# A nanobody against a DUF2116 family Zn-ribbon protein

The target is a DUF2116 family Zn-ribbon domain-containing protein from a Rikenellaceae bacterium.

Target sequence: MRTKKQTKCYCLECGTELTGRKGKKFCNTDCKNKYNNRKNQTIRRYKEETINRLSRNYEILESLLMEKLPNMGLKELNSLGFDDNCFTIRTKENHGHDTRCCFDISYDITSNKIFNIKRKSLTKD

Starting nanobody, numbered sequentially along the chain: QVQLQESGGGLVQAGGSLRLSCAASGSIGRIKSAGWYRQAPGKQREFVAISVIPGSAAAGSVKGRFTISRDNAKNTVYLQMNSLEPEDTAVYYCNVWIGRVKYWGQGTQVTVSA

A model of the two together, with the target as the first chain:
């Protein structure tokens, strides 16, 4: 029997000392699954936070589109809860004038206002 | 199936306040957005305020004086109008979006005397 006390490996989930070569991470499949499931839940939470910010912007943009408002001041837009740092695509950038998308809705935005709100499919034909 | 009843209009002196109500009844789903518009004689209908819960906004000409709010338990939309001016005289209309359908009220007259 050769015991290697200098090779101290512990299960990443339960902390039990592992027997075997360096690099072993889990004592069994249950511990591996628990560890991975907790890690995946954390990743899912980060993604959900971003999706929620995009979804709020989309709801606001869709309401403005449905009301056919030609423009809105940025202060008023922010009062609706719009997050002007959150979009899916920037299609054009020209010194203080962006064209952006939130999913399938495009819009123009400057430091002062939002305008030209449209569905992308209506503008690509 | 959805009916809107507006109330709270009338005659008020400059500097006064009014609270307009727009009650939605019938088989009502979630109100997606709600708004107020106004039309003075000889003018086009103009935007006054919009609510997309939890946020709201008002037109620049009434910002700080008019506030839109909602009571979802009563399915009612409000417009609080403070510091009224004669230039605010108009017929005020509410609208709501429920599902994919837009509903309008019949309008309520607001008259602000000097």
């Amino acid at each position: 029997m050769r015991t290697k006390k200098q090779t101290k490996c512990y299960c990443l989930e339960c902390g039990t000392e592992l027997t075997g070569r360096k690099g072993k991470k889990f004592c069994n499949t249950d511990c591996k699954n628990k560890y991975n499931n907790r890690k995946n839940q954390t990743i899912r939470r980060y993604k959900e936070e971003t999706i929620n910010r995009l979804s709020r912007n989309y709801e606001i943009l869709e309401s403005l589109l449905m009301e056919k408002l030609p423009n809105m001041g940025l202060k008023e837009l922010n009062s609706l809860g719009f997050d002007d740092n959150c979009f899916t695509i920037r299609t054009k950038e020209n010194h203080g004038h962006d064209t952006r998308c939130c999913f399938d809705i495009s819009y123009d935005i400057t430091s002062n206002k939002i305008f030209n709100i449209k569905r992308k499919s209506l503008t690509k034909d | 199936q959805v009916q809107l009843q507006e109330s709270g209009g009338g005659l008020v002196q400059a500097g006064g306040s009014l609270r307009l109500s727009c009650a939605a009844s019938g088989s009502i789903g979630r109100i997606k957005s709600a708004g107020w518009y106004r039309q003075a004689p000889g003018k086009q209908r103009e935007f006054v305020a919009i609510s997309v819960i939890p946020g709201s906004a008002a037109a620049g000409s009434v910002k700080g004086r008019f506030t839109i709010s909602r009571d979802n338990a009563k399915n009612t939309v409000y417009l609080q109008m403070n510091s009224l001016e004669p230039e605010d005289t108009a017929v005020y209309y509410c609208n709501v979006w429920i599902g994919r359908v837009k509903y309008w009220g019949q309008g309520t007259q607001v008259t602000v005397s000097a």

All structures and binding outcomes described here are computed predictions, not measurements.

## CDR1 and the target's acidic helix

Round 1 makes the change R30Q, and predicted affinity is about the same as for the starting design. The binder's Arg30, in CDR1, only grazes the target's Glu59, and glutamine keeps no steady contact. So slight an interaction seems to cost little when removed. The starting design remains the current lead.

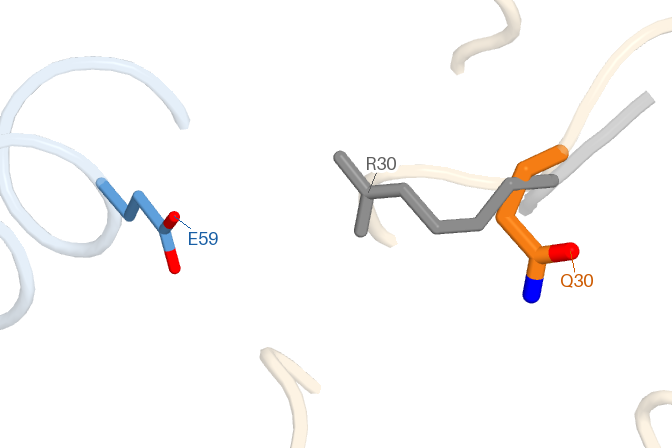
R30Q beside the target's Glu59, with the old side chain in gray, the new one in orange and target residues in blue. Each close-up shows one of several predicted models, with close polar atoms joined by dashes; the text follows the consensus of the predictions, so the two can differ.

Round 2 tries G35A, also in CDR1, and predicted binding is stronger. Glycine has no steady contact here, while alanine's methyl group just reaches the target's Glu67. The binder's framework residue Tyr37 also gains a hydrogen bond to the backbone of that glutamate. Alanine may fill a small gap or steady the local backbone, letting its neighbors sit better. This variant becomes the current lead.

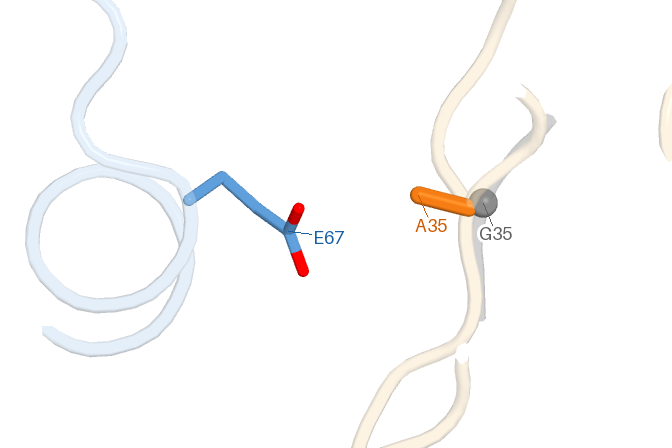
G35A and the target's Glu67.

## CDR2 and the surface around the target's Leu80

With V52E in round 3, predicted affinity is far lower. The binder's Val52 rests against the target's Glu59 and Leu80, and its backbone hydrogen-bonds to the target's Arg56. The glutamate variant cannot be placed reliably on the target, so there are no new contacts to read. It probably suffers from putting a negative charge next to both an acid and a nonpolar side chain. Valine stays.

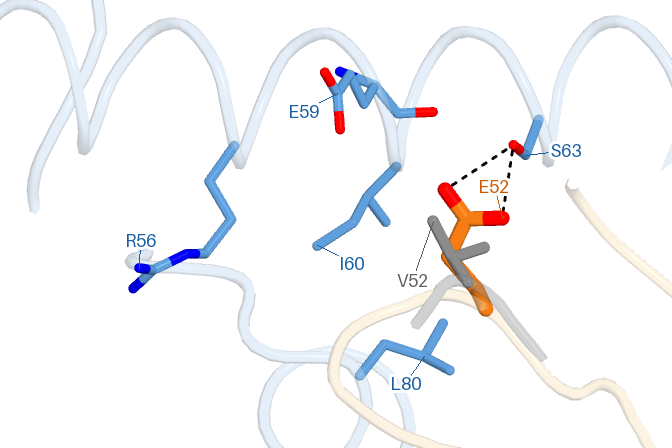
V52E among the target's Arg56, Glu59, Ile60, Ser63 and Leu80.

Round 4 tests I50R, which makes predicted binding much weaker. In the current lead, the binder's Ile50 lies against the target's Ser63 and Leu80. With arginine, the prediction settles on no dependable complex. A positive charge might seem attractive on an acidic surface, but this spot likely needs compact nonpolar packing, and burying a long charged group is costly. The change is dropped.

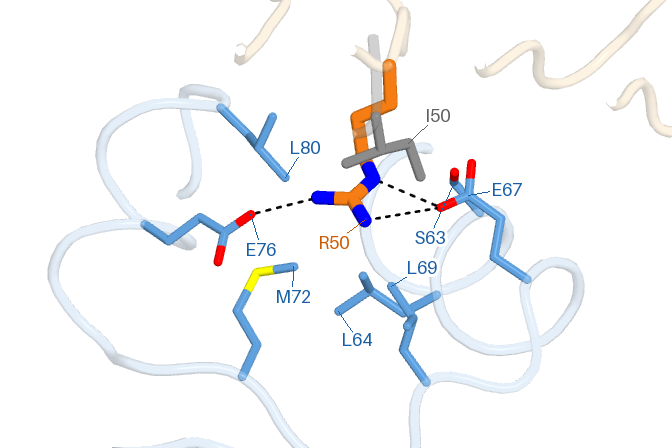
I50R with the target's Ser63, Leu64, Glu67, Leu69, Met72, Glu76 and Leu80.

## Binder positions 32 and 53

Round 5 combines K32R in CDR1 with I53L in CDR2, and predicted affinity is higher. The binder's Lys32, which formed a salt bridge with the target's Glu62 in the starting design, only brushes Glu59 and Glu62 in the current lead. Arginine makes that bridge again. At binder position 53, isoleucine and leucine both hydrogen-bond to the target's Arg56 through the backbone. It is tempting to credit the bridge, but this round cannot separate the two changes. Both pass into the current lead.

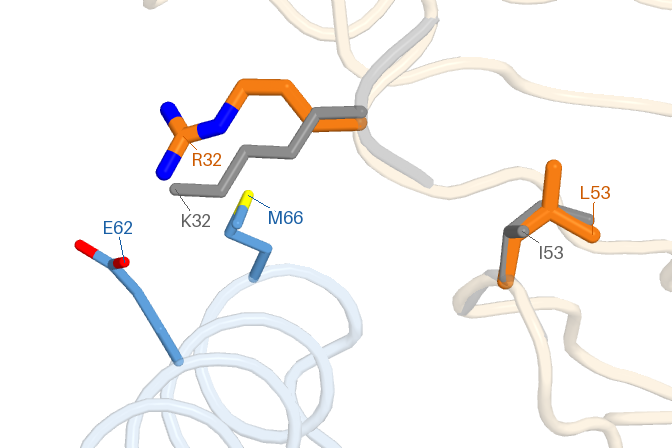
K32R and I53L, with the target's Glu62 and Met66.

Round 6 applies R32K, leaving predicted binding essentially unchanged. The bridge to the target's Glu62 disappears, and lysine makes only glancing contact with the target's Glu59 and Ser63. Since this variant retains Leu53, the comparison suggests that I53L supplied much of the previous gain, though the contacts do not show how. The current lead keeps Arg32.

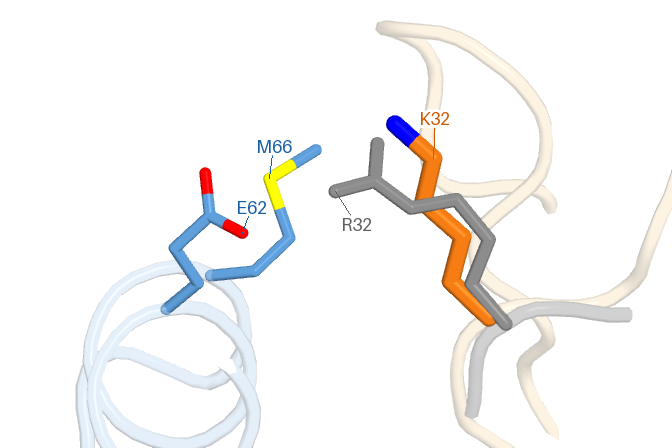
R32K near the target's Glu62 and Met66.

## Across the three CDRs

Round 7 pairs V52S with K102Y, and predicted affinity is much lower. In the current lead, the binder's Val52 meets the target's Glu59 and Leu80, while Lys102 in CDR3 lies along the target's Met66 and forms a salt bridge with Glu67. The variant has no trustworthy binding geometry. Serine offers less nonpolar surface than valine, and tyrosine replaces a flexible cation with a bulky ring. Either could be responsible, and neither is kept.

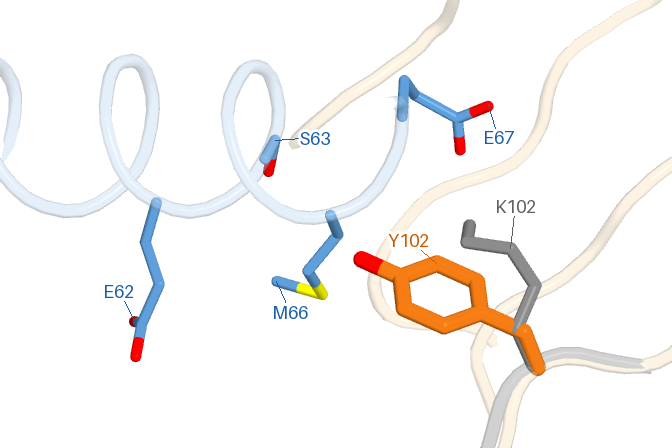
K102Y, laid onto the earlier design's pose, with the target's Glu62, Ser63, Met66 and Glu67.

In round 8, V52D and G55D together leave predicted binding far weaker. The first removes the valine that meets the target's Glu59 and Leu80. The second replaces a CDR2 glycine that skims the target's Arg56, Ser79 and Leu80. No reliable complex emerges. Aspartate at 52 plausibly has the same problem as glutamate did, and position 55 may lack room for a side chain, but their separate effects are unknown. The current lead stands.

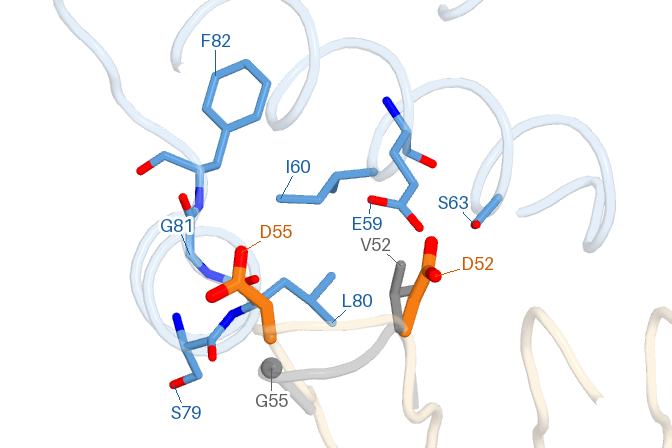
V52D and G55D, laid onto the earlier design's pose, with target residues including Glu59, Ile60, Ser79 and Leu80.

Round 9 introduces A35D, and predicted affinity is sharply lower. The binder's Ala35 sits just within reach of the target's Glu67, and the aspartate variant finds no convincing placement. Two carboxylates so close together would be expected to repel. Taken with round 2, this suggests a site that suits a small, neutral side chain. Alanine is retained.

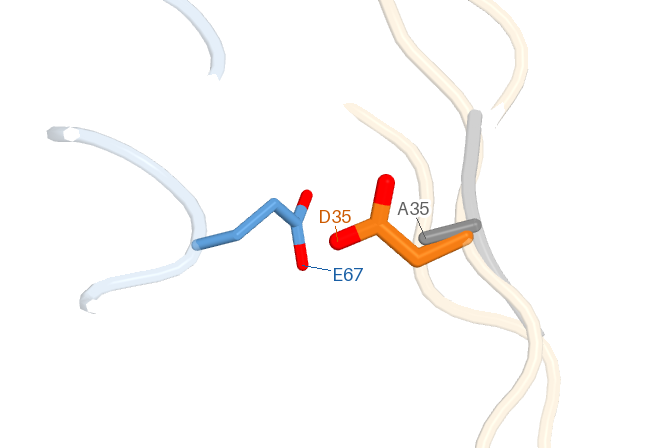
A35D, laid onto the earlier design's pose, beside the target's Glu67.

For L53N in round 10, predicted binding is weaker. The binder's asparagine preserves leucine's backbone hydrogen bond to the target's Arg56. Elsewhere, the binder's Trp97 gains a hydrogen bond to the target's Glu67, and its Lys102 loses contact with the target's Met66. The local contacts do not explain the decline, which may come from an indirect effect on the shape of CDR2. Leu53 remains.

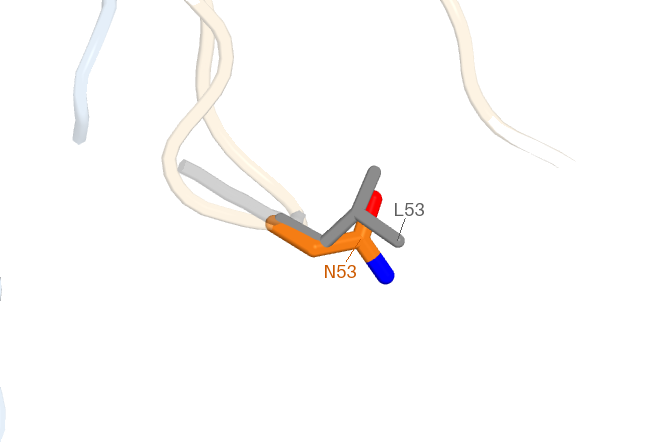
L53N, with no target residue close enough to be drawn.

## Binder positions 33 and 58

Round 11 brings in S33L and A58D, and predicted affinity is far lower. Both original binder residues make only light contact: Ser33 in CDR1 with the target's Ser63 and Glu67, and Ala58 in CDR2 with the target's Glu76. The variant's position on the target is too uncertain to interpret. Leucine may crowd the helix, aspartate may repel Glu76, or both may happen. Neither change is carried forward.

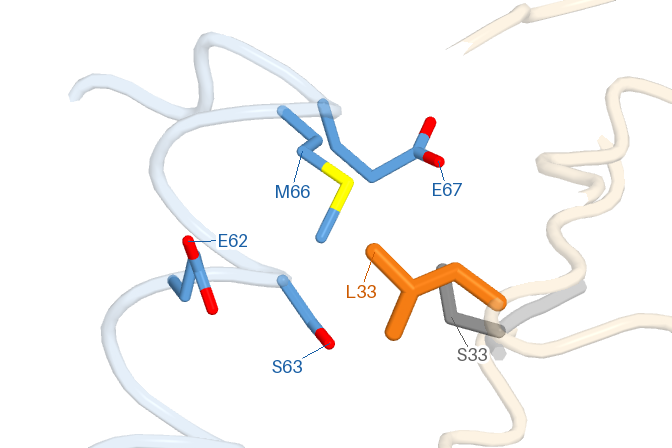
S33L, laid onto the earlier design's pose, with the target's Glu62, Ser63, Met66 and Glu67.

Round 12 tries A58T, with little difference in predicted affinity. The binder's threonine grazes the target's Glu76 as alanine does, and the binder's Ser56 picks up a backbone hydrogen bond to the target's Ser79. Position 58 appears to tolerate a slightly larger neutral residue without benefiting from it. The current lead keeps alanine.

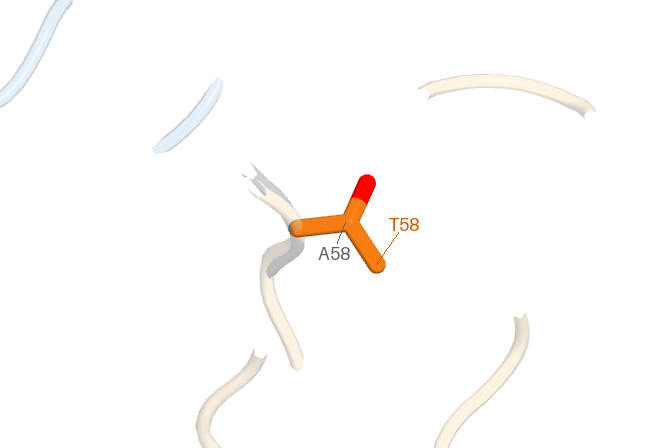
A58T, with no target residue near enough to appear.

Round 13 makes the change S33Y, and predicted binding is weaker. Where serine made only light contact, the binder's tyrosine hydrogen-bonds to the target's Glu62 and presses against Ser63. The binder's Val52 also reaches the target's Ile60, and its Trp97 gains a hydrogen bond to the target's Glu67. However, the binder's Tyr37 loses its bond to the backbone of Glu67, and its Lys102 comes away from the target's Met66.

The large ring seems to gain its contacts by shifting the rest of the interface, a reminder to look beyond the changed residue. Ser33 stays.

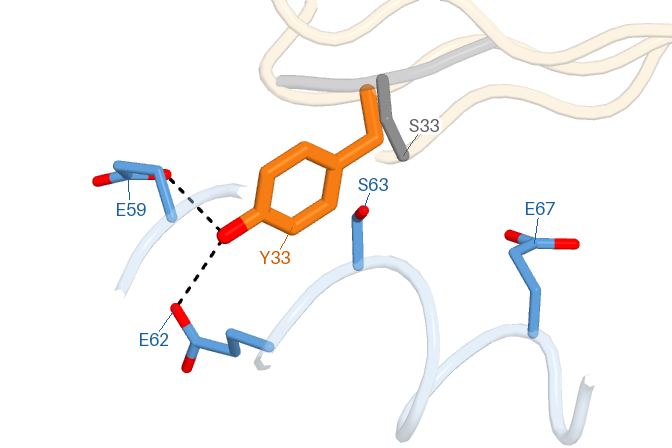
S33Y with the target's Glu59, Glu62, Ser63 and Glu67.

## CDR1, CDR2 and CDR3 along the target's Glu59 to Glu67

With R32N and V52Y in round 14, predicted binding is much weaker. The changes remove the arginine that bridges to the target's Glu62 and the valine that nestles against the target's Glu59 and Leu80. No credible arrangement of the two proteins results. Asparagine lacks arginine's charge and reach, and tyrosine may be too large for valine's place, but the loss cannot be assigned to either alone. Both are discarded.

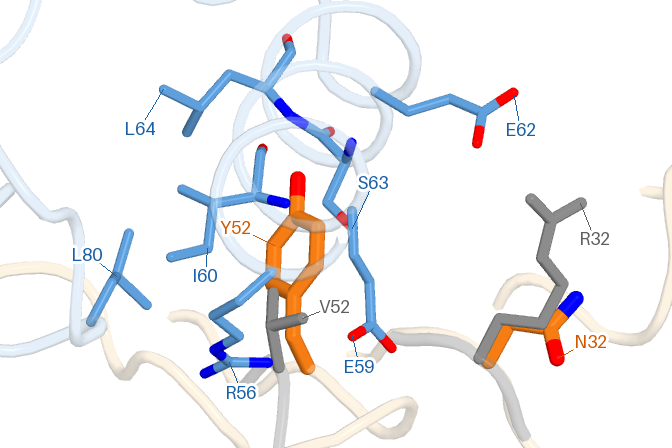
V52Y and R32N, laid onto the earlier design's pose, with target residues including Arg56, Glu59, Glu62 and Leu80.

Round 15 tests K102V, and predicted affinity holds about level. The binder's lysine touches the target's Met66 and forms a salt bridge with Glu67, whereas valine has no steady contact. Meanwhile, the binder's Ser56 and Trp97 gain hydrogen bonds to the target's Ser79 and Glu67, respectively. These may compensate, or the salt bridge may be worth little. The current lead is unchanged.

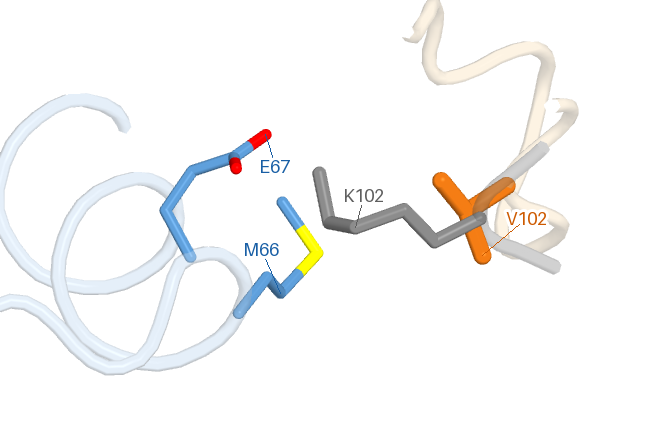
K102V near the target's Met66 and Glu67.

Round 16 applies R32L, and predicted affinity is far lower. Leucine cannot make arginine's salt bridge to the target's Glu62, and the variant has no well-defined place on the target. Yet lysine was tolerated in round 6 without that bridge. The likelier requirement is therefore a long, positive side chain near the target's glutamates, more than one exact pairing. Arg32 is kept.

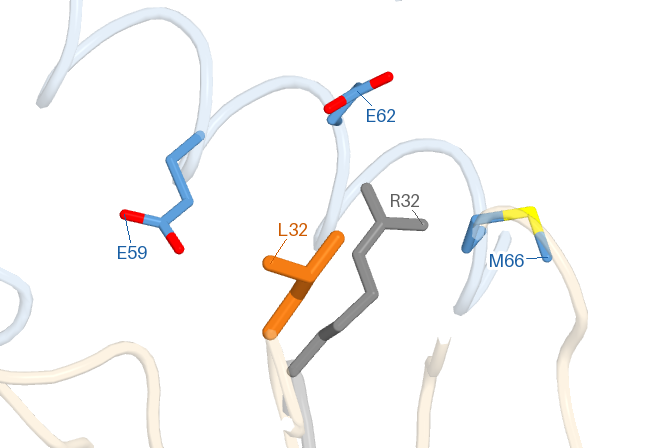
R32L with the target's Glu59, Glu62 and Met66.

Round 17 introduces K102L, and predicted binding is stronger. The binder's leucine gives up lysine's salt bridge but lies against both Met66 and Glu67 of the target. Methionine and the carbon stem of glutamate offer nonpolar surface that leucine can cover and the shorter valine apparently cannot reach. That packing seems to be worth more here than the charge. This variant becomes the current lead.

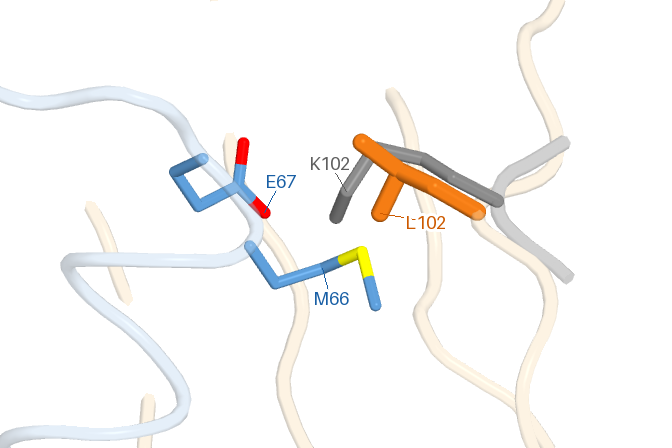
K102L with the target's Met66 and Glu67.

Round 18 tries L53Q, and predicted affinity is about the same. The binder's backbone hydrogen bond to the target's Arg56 persists, as it does with every residue tried here. Because glutamine is tolerated and asparagine was not, polarity alone cannot account for round 10. Side-chain length or backbone preference may matter more. Leucine stays.

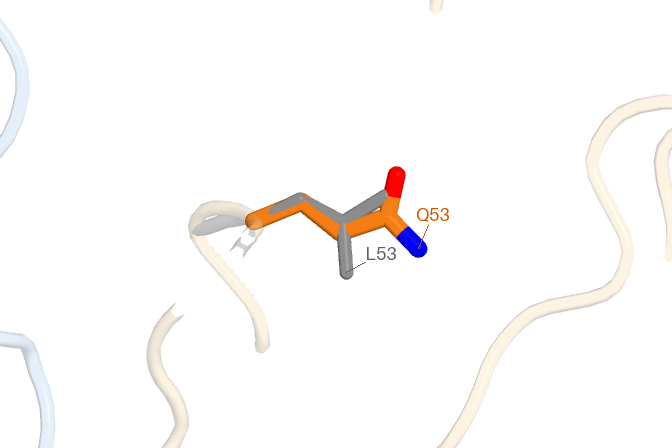
L53Q, with no target residue close enough to be shown.

## The whole interface

The best design overall is the lead from round 17, carrying K32R, G35A, I53L and K102L. Its predicted binding is far stronger than the starting design's, and its interface is modelled with confidence.

Final sequence: QVQLQESGGGLVQAGGSLRLSCAASGSIGRIRSAAWYRQAPGKQREFVAISVLPGSAAAGSVKGRFTISRDNAKNTVYLQMNSLEPEDTAVYYCNVWIGRVLYWGQGTQVTVSA

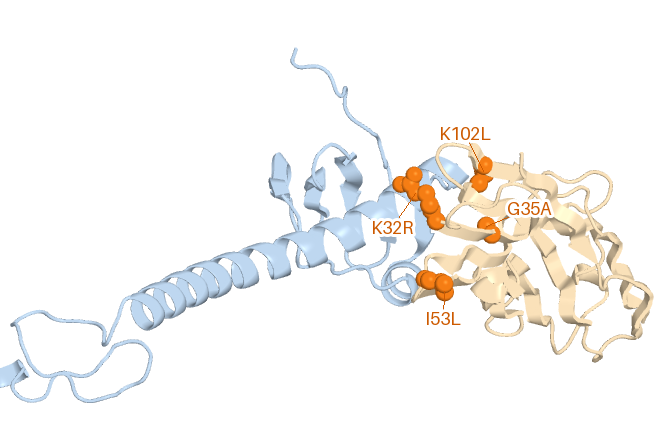
The final complex, with the target in pale blue, the binder in pale orange and the side chains that differ from the start as orange spheres.

## What this target wants from a binder

The predictions favor compact nonpolar residues around the target's Leu80, which is covered by the binder's Ile50, Val52 and Ala57. Charged replacements at 50 and 52 fare very poorly, and every variant lacking Val52 has far lower predicted affinity, although only V52E was tested alone. CDR2 also uses its backbone, with Val52 and Leu53 bonding to the target's Arg56 and Ser56 to the target's Ser79. At binder position 53, leucine or glutamine is preferred to asparagine.

Near the target's Glu62, the predictions favor arginine or lysine at binder position 32. The binder's Arg30 also bridges to the target's Glu59 in the final complex, though it appeared dispensable in the starting design.

Around the target's Met66 and Glu67, they favor leucine at binder position 102, with Trp97 lying across the same helix and a small, neutral alanine at 35. The binder's Tyr37 and Asn95 hydrogen-bond to Glu67, and its framework Phe47 covers the target's Leu69 and Met72. Those three residues and Trp97 were never varied, so their importance is inferred from contacts alone.

The predictions argue against acidic residues at binder positions 35 and 52, arginine at 50, leucine at 32 and a bulky ring at 33. They favor side chains that fit the space available and leave neighboring contacts intact, even at the price of a salt bridge.